Student: The target is a YheU family protein from Candidatus Tenderia electrophaga: MIVPHTEIAKDTLLALIEEFVTRDGTDYGEHEVSTEQKIQQVMSQLERQEIYIVYSELHETCTLKTKQDLGRE

The starting antibody Fv, numbered sequentially along each chain, is: VH: EVQLVESGGGLVQPGGSLRLSCAASGYTFTDYAINWVRQAPGKGLEWVGWIFTLSGKPTYAADFKRRFTFSLDTSKSTAYLQMNSLRAEDTAVYYCAKEQSLDPDNENSVGVWGQGTLVTVSS VL: DIQMTQSPSSLSASVGDRVTITCSASQDVRFFLNWYQQKPGKAPKVLIYFANKLQSGVPSRFSGSGSGTDFTLTISSLQPEDFATYYCQQDLKAPYTFGQGTKVEIK

Computed backbone of the complex, before any changes:
Amino acid sequence: MIVPHTEIAKDTLLALIEEFVTRDGTDYGEHEVSTEQKIQQVMSQLERQEIYIVYSELHETCTLKTKQDLGRE
Amino acid sequence: EVQLVESGGGLVQPGGSLRLSCAASGYTFTDYAINWVRQAPGKGLEWVGWIFTLSGKPTYAADFKRRFTFSLDTSKSTAYLQMNSLRAEDTAVYYCAKEQSLDPDNENSVGVWGQGTLVTVSS
Amino acid sequence: DIQMTQSPSSLSASVGDRVTITCSASQDVRFFLNWYQQKPGKAPKVLIYFANKLQSGVPSRFSGSGSGTDFTLTISSLQPEDFATYYCQQDLKAPYTFGQGTKVEIK
Repeated sequence: MIVPHTEIAKDTLLALIEEFVTRDGTDYGEHEVSTEQKIQQVMSQLERQEIYIVYSELHETCTLKTKQDLGRE
Repeated sequence: EVQLVESGGGLVQPGGSLRLSCAASGYTFTDYAINWVRQAPGKGLEWVGWIFTLSGKPTYAADFKRRFTFSLDTSKSTAYLQMNSLRAEDTAVYYCAKEQSLDPDNENSVGVWGQGTLVTVSS
Repeated sequence: DIQMTQSPSSLSASVGDRVTITCSASQDVRFFLNWYQQKPGKAPKVLIYFANKLQSGVPSRFSGSGSGTDFTLTISSLQPEDFATYYCQQDLKAPYTFGQGTKVEIK
């Protein structure tokens, strides 16, 4: 289930985003991108509708998925 | 152009009620929460609360929970502040403001404020 | 609640002066810090958002810095139209609290 980010309290939203970016050990190229920069990138992507917050009632968890990944389900 | 216009202020006696309106234009109303802020004469700014404009879910500052109610008419892109059991200390200019965009590079990234509407609670 | 404390509460300055106003948060507000300018009888006007981003149409003599708990608004060369009251506000966690304000007056 897609949850609109504009309907989530900002401190809650940031906690979710922060957990997502720190759990993913993704390579960010030749310079390390700070956690704060990663969070700002995710916030911008949410605003541009490039990624979405998806809630699973079965797992009682939220995750972030790209628009393309939503189409696979 | 993003614009918010408050209305409905006026003179009311203690114990009375008043409903303020906040008409929004120039953006998709349901994309951003509406905040209510007030300022007593000669005083600083005080956050009253917000309402999420898609769900209609409100959040109030503790001092206002019992007497103030937020509501919406999304077909008119309008938020309302119902004030009940008014007291002299509720005398203030009341502002509505659009919540800030998360993308700092978006021209609509900052909160836009209305001009305010004056509520005077006096015998 | 996150308390926002501005310093100074008021100051007197001359046109051309460099003015610095500070804002301290009782808890970490990251970069969710706004600066507002308010003139008598007018609504507050956004100057700075996300701690250091200049609102469109605001002169470049205004700048913001800081993150976490300590923030600064700087006016590099004060102009006649800059005599006003300035407020900081955190907008990370409800209630979205304001500083008490800093009045900038003509010396």

Tutor: Every structure and binding outcome here is computed from models of the complex, not measured.

Student: Would replacing VH leucine 54 with phenylalanine give me a better binder?

Tutor: No, it is predicted to be worse. Both residues lie against the target's Pro4 and Glu7 and make a backbone hydrogen bond to Glu7. VH Asp31 even gains a backbone hydrogen bond to target Thr6, so the contacts don't explain the decline. The starting design remains the current lead.

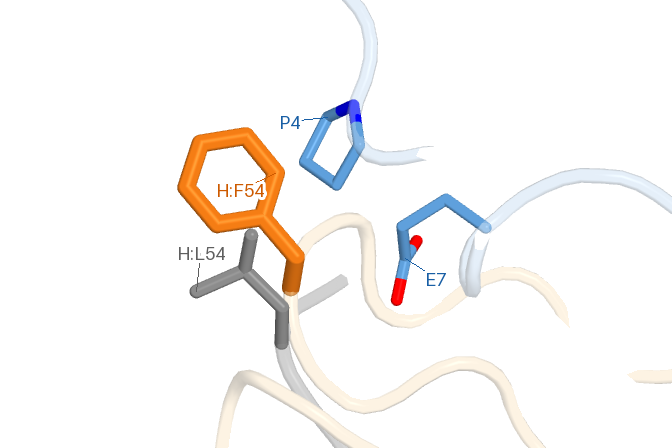
VH leucine 54 to phenylalanine beside target Pro4 and Glu7, with the old side chain gray, the new one orange and target residues blue. Throughout, dashed lines are the polar contacts of just the one model drawn; some don't hold up in repeat predictions, and the text doesn't count them.

Student: After VH leucine 102 to histidine, how well does it bind?

Tutor: Probably far less well. Leu102, in CDR-H3, rests on the target's Leu13 and Met43, and with histidine the model cannot place the antibody reliably. A polar ring presumably suits that greasy patch poorly. Leucine stays.

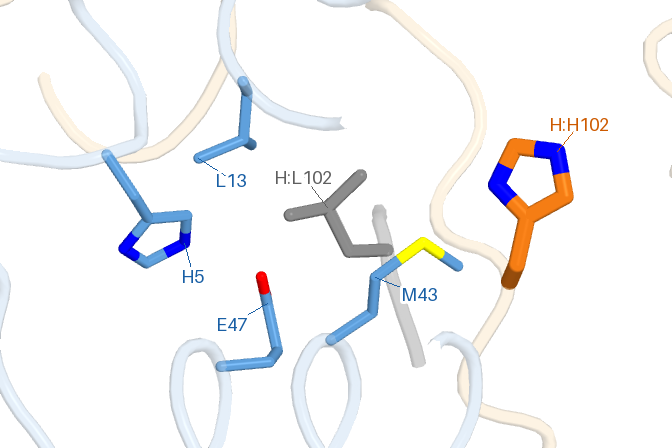
VH leucine 102 to histidine, overlaid on the earlier design's pose, with target His5, Leu13, Met43 and Glu47.

Student: If VH serine 55 to histidine, leucine 102 to threonine and aspartate 103 to tryptophan were the only differences, would binding remain the same?

Tutor: No, it is predicted to fall sharply, and no dependable binding arrangement emerges. In the current lead, Ser55 hydrogen bonds to target Glu7, Leu102 covers the hydrophobic patch, and Asp103 sits against target Ser44 and Glu47. Any of the replacements could be responsible, and none is kept.

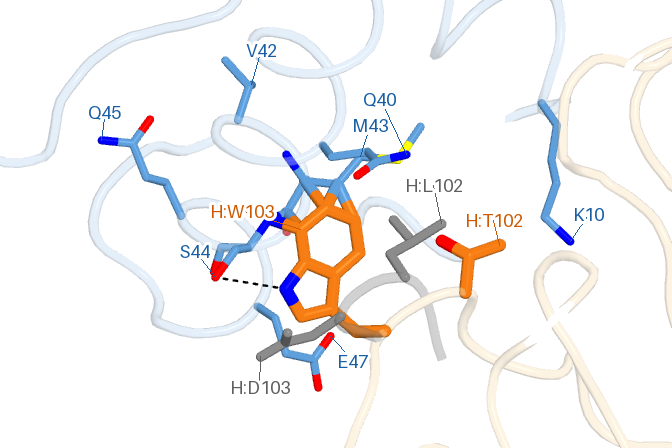
VH aspartate 103 to tryptophan and leucine 102 to threonine, with target residues including Met43, Ser44 and Glu47.

Student: Would ordering VH serine 101 to proline give me a better binder?

Tutor: Yes, the prediction is a better binder. Serine hydrogen bonds to target Glu47, whereas proline only grazes it, but neighboring VH Leu102 gains a backbone hydrogen bond to that glutamate. Proline restricts the backbone and may hold CDR-H3 in a helpful shape. This becomes the current lead.

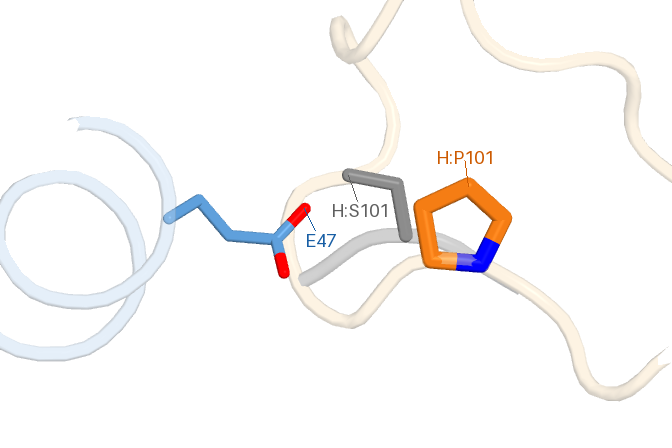
VH serine 101 to proline near target Glu47.

Student: How well does it bind after VH phenylalanine 52 to serine?

Tutor: Probably much less well. The ring, in CDR-H2, lies along the target's loop at Thr6, Glu7 and Ile8. With serine, the antibody's placement becomes uncertain, which suggests that this loop needs a broad nonpolar surface to rest on. We keep phenylalanine.

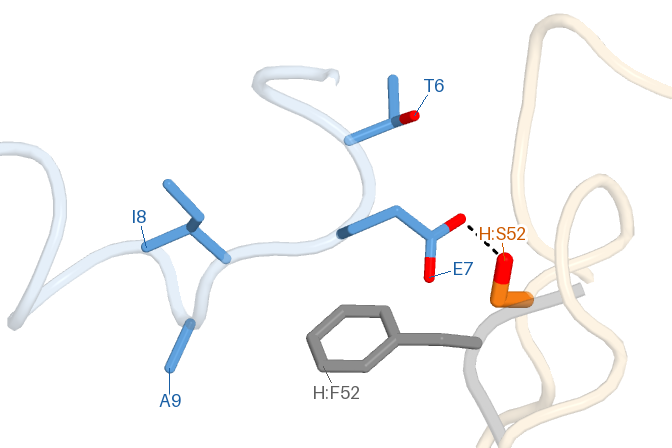
VH phenylalanine 52 to serine, with target Thr6, Glu7, Ile8 and Ala9.

Student: With only VL leucine 92 to phenylalanine, would binding remain the same?

Tutor: Yes, about the same in the model. Both residues touch target Asp11 and hydrogen bond with it backbone to backbone, and the ring also reaches target Leu14. Other contacts appear, including VL Phe50 with target Met43, but added contact brings no clear gain. The current lead is unchanged.

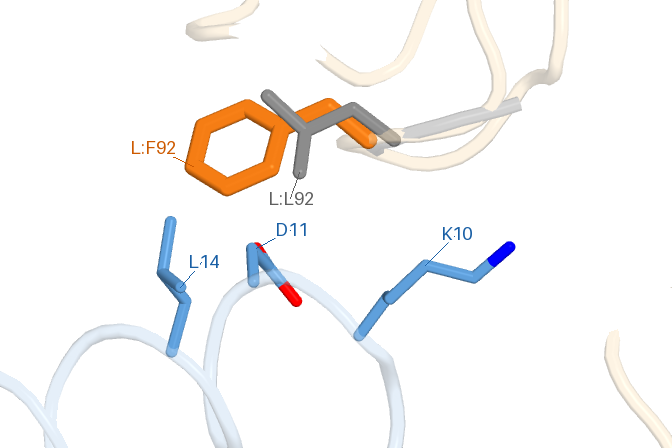
VL leucine 92 to phenylalanine, with target Lys10, Asp11 and Leu14.

Student: Would VL arginine 30 to tyrosine give me a better binder?

Tutor: Yes, it is expected to bind better. Arginine, in CDR-L1, forms salt bridges with the target's Glu18 and Glu36. Tyrosine lies against both, hydrogen bonds to Glu18 and also covers target Leu14. Elsewhere, VH Tyr32 gains a hydrogen bond to target Glu47, and VH Leu102 reaches target His5. Exposed salt bridges compete with water, so a ring that buries nonpolar surface while keeping a polar bond may be worth more. This is now the current lead.

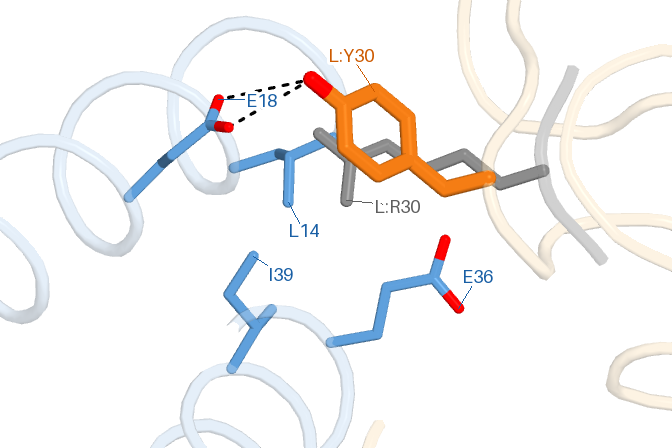
VL arginine 30 to tyrosine, with target Leu14, Glu18, Glu36 and Ile39.

Student: After VL leucine 92 to serine, how well does it bind?

Tutor: Probably far less well. In the current lead, this CDR-L3 leucine nestles against target Lys10, Asp11 and Leu14. Serine retains the backbone hydrogen bond with Asp11 but loses the packing. Since phenylalanine is tolerated, the position seems to need hydrophobic bulk. Leucine stays.

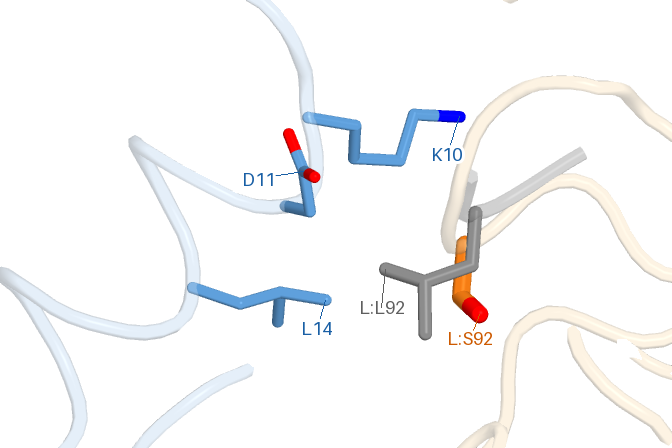
VL leucine 92 to serine, with target Lys10, Asp11 and Leu14.

Student: If VH aspartate 31 to serine were the only difference, would binding remain the same?

Tutor: Yes, the prediction is about level. Either residue, in CDR-H1, only brushes target Thr6, so the charge appears to matter little. VL Tyr30 loses touch with target Glu36 at no evident cost. The current lead stands.

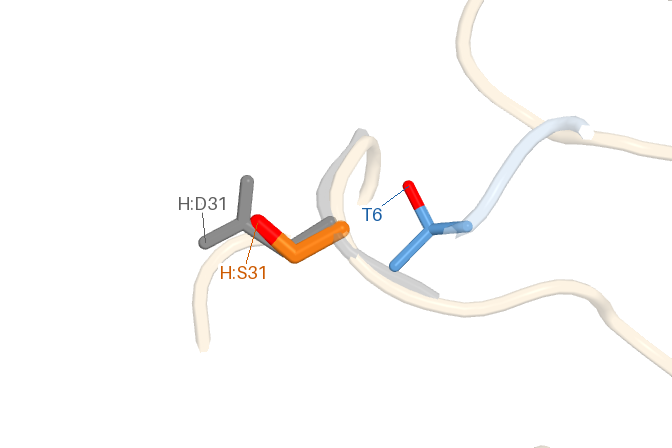
VH aspartate 31 to serine near target Thr6.

Student: Would ordering VH leucine 102 to isoleucine give me a better binder?

Tutor: No, an equivalent one by prediction. Isoleucine keeps leucine's contacts with target His5, Leu13, Met43 and Leu46 and adds Lys10, but lacks the backbone hydrogen bond to Glu47. VL Tyr30 also loses its packing against target Glu18 and Glu36. Set beside histidine, this suggests that aliphatic character matters more than exact shape. We stay with leucine.

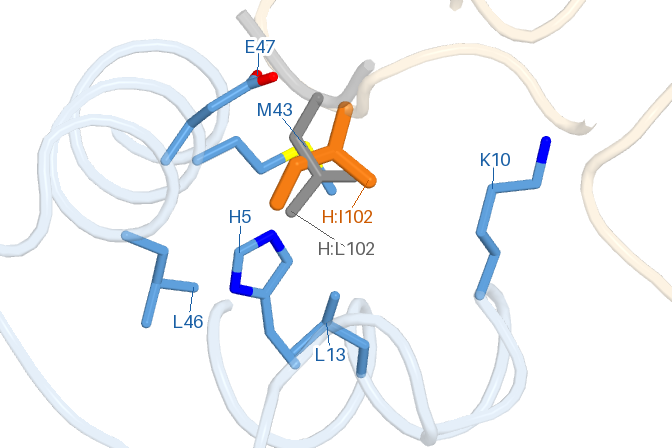
VH leucine 102 to isoleucine, with target His5, Lys10, Leu13, Met43, Leu46 and Glu47.

Student: How well does it bind after VH aspartate 31 to tyrosine?

Tutor: Probably about as well as before. Even this large ring only skims target Thr6, as aspartate does, and VL Tyr30 again slips away from target Glu36. The position seems too peripheral for size to count, and the replacement is not kept.

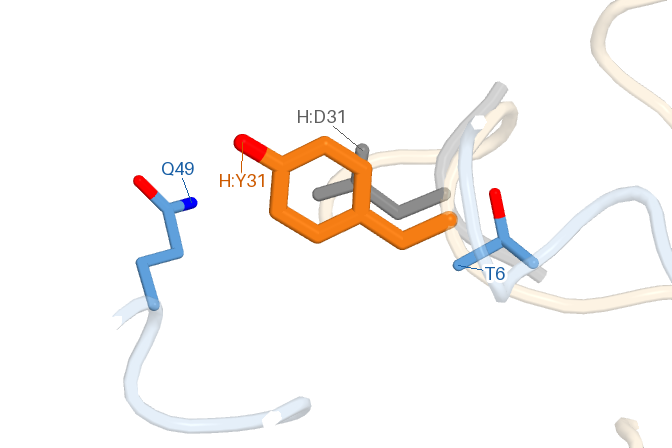
VH aspartate 31 to tyrosine, with target Thr6 and Gln49.

Student: If I combine VH aspartate 31 to serine, VH alanine 33 to glutamine and VL lysine 53 to arginine, would binding remain the same?

Tutor: No, it is predicted to increase, though the contacts don't show why. VH position 31 still just grazes target Thr6, and the other two have no persistent target contact before or after. VH Phe52, VH Leu102 and VL Tyr30 even lose contact with target Thr6, Leu46 and Glu36, respectively. Ser31 alone is neutral, and the others are not tested separately, so no single replacement earns the credit. All three enter the current lead.

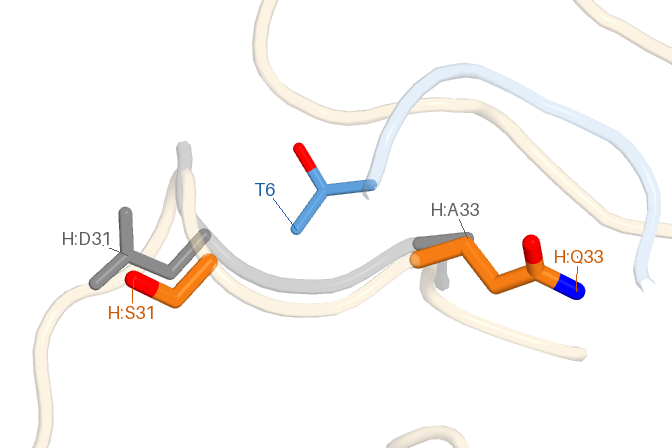
VH aspartate 31 to serine and alanine 33 to glutamine, with target Thr6.

Student: Would VL phenylalanine 32 to glycine give me a better binder?

Tutor: No, the model favors it less. The ring touches target Lys10, Leu14 and Met43, while glycine makes no lasting contact. VH gains some contacts around target Thr6, Glu7 and Lys10, but its Tyr32 and Asn106 lose hydrogen bonds to target Glu47, and its Asp103 loses a salt bridge to target Arg48. The ring may both cover hydrophobic surface and steady the wider interface, so it stays.

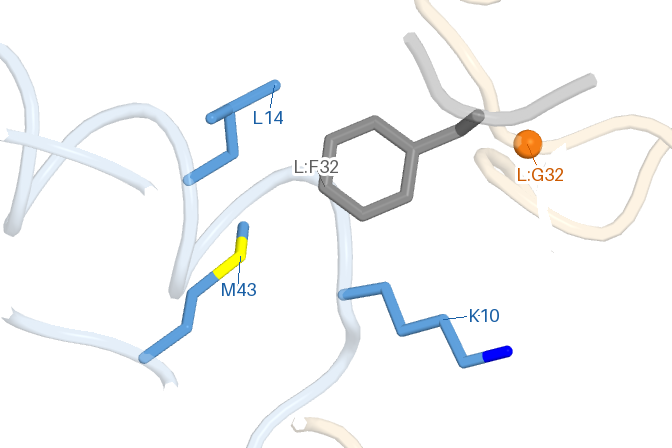
VL phenylalanine 32 to glycine, with target Lys10, Leu14 and Met43.

Student: After VH leucine 54 to isoleucine, how well does it bind?

Tutor: Probably about as well as before. Isoleucine preserves the contacts with target Pro4 and Glu7, including the backbone hydrogen bond. VH Thr53 adds a backbone hydrogen bond to Glu7 and VL Phe50 meets target Met43, without clear benefit. Given the phenylalanine result, this spot may prefer a medium aliphatic side chain. Leucine remains.

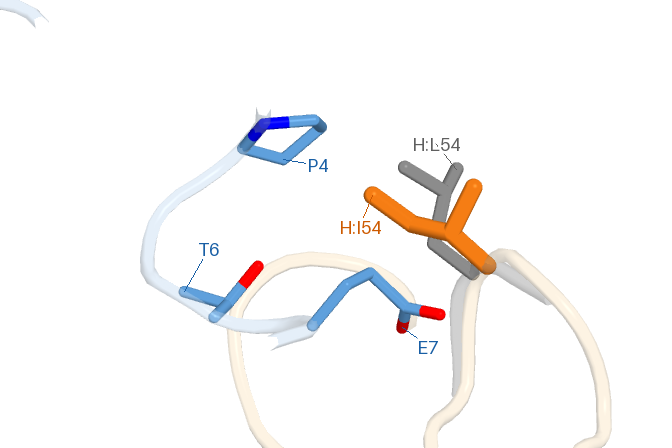
VH leucine 54 to isoleucine, with target Pro4, Thr6 and Glu7.

Student: If VH proline 101 to tyrosine were the only difference, would binding remain the same?

Tutor: No, it is expected to decrease. Tyrosine presses against target Glu47 where proline hardly reaches, but VH Tyr32 and Asn106 lose their hydrogen bonds to it. Serine and tyrosine both engage Glu47 more directly and both trail proline, so loop shape plausibly matters more here than contact. Proline stays.

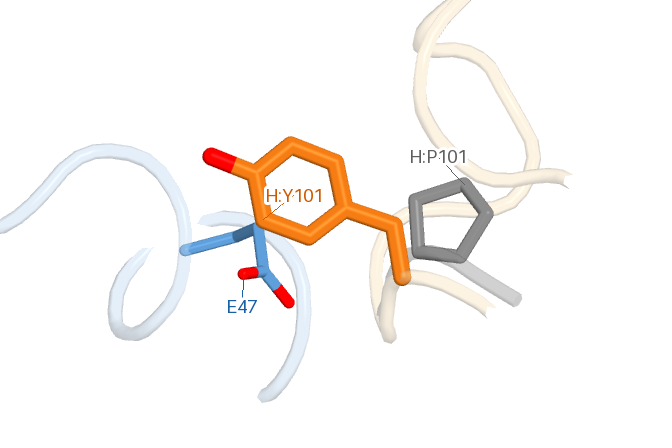
VH proline 101 to tyrosine beside target Glu47.

Student: Which design is best overall?

Tutor: The current lead, with Ser31, Gln33 and Pro101 in VH and Tyr30 and Arg53 in VL. It is predicted to bind far better than the start, with moderate confidence in the modelled interface: VH: EVQLVESGGGLVQPGGSLRLSCAASGYTFTSYQINWVRQAPGKGLEWVGWIFTLSGKPTYAADFKRRFTFSLDTSKSTAYLQMNSLRAEDTAVYYCAKEQPLDPDNENSVGVWGQGTLVTVSS VL: DIQMTQSPSSLSASVGDRVTITCSASQDVYFFLNWYQQKPGKAPKVLIYFANRLQSGVPSRFSGSGSGTDFTLTISSLQPEDFATYYCQQDLKAPYTFGQGTKVEIK

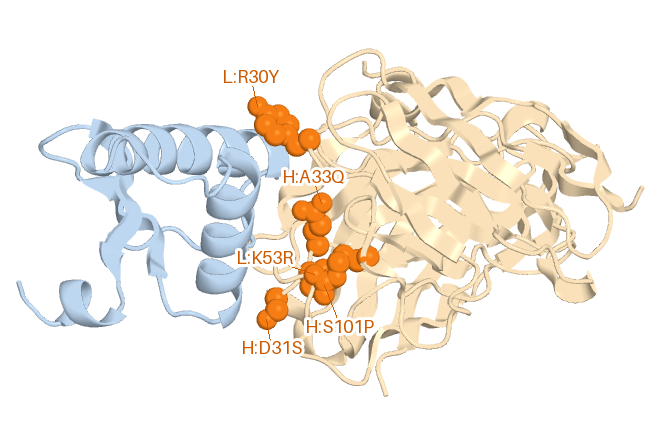
The final complex, with the target pale blue, the binder pale orange and side chains that differ from the start as orange spheres.

Student: What does this target want from a binder?

Tutor: The predictions favor hydrophobic cover for its helices: leucine or isoleucine at VH 102 against target Leu13 and Met43, phenylalanine at VL 32 against Leu14 and Met43, and leucine or phenylalanine at VL 92 beside Asp11 and Leu14. Tyrosine at VL 30 suits target Leu14 and Glu18. The target's N-terminal loop favors phenylalanine at VH 52 and a medium aliphatic residue at VH 54.

Polar contacts surround these, though they are not tested individually. VH Glu99 and VL Asp91 pair with target Lys10, VH Ser55 with Glu7, and VH Asp103 with Arg48. Proline is favored at VH 101, perhaps because it positions the hydrogen bonds to target Glu47, while VH 31 is permissive.

The predictions argue against shrinking VH 52, VL 32 or VL 92, against histidine at VH 102, and against phenylalanine at VH 54 or tyrosine at VH 101.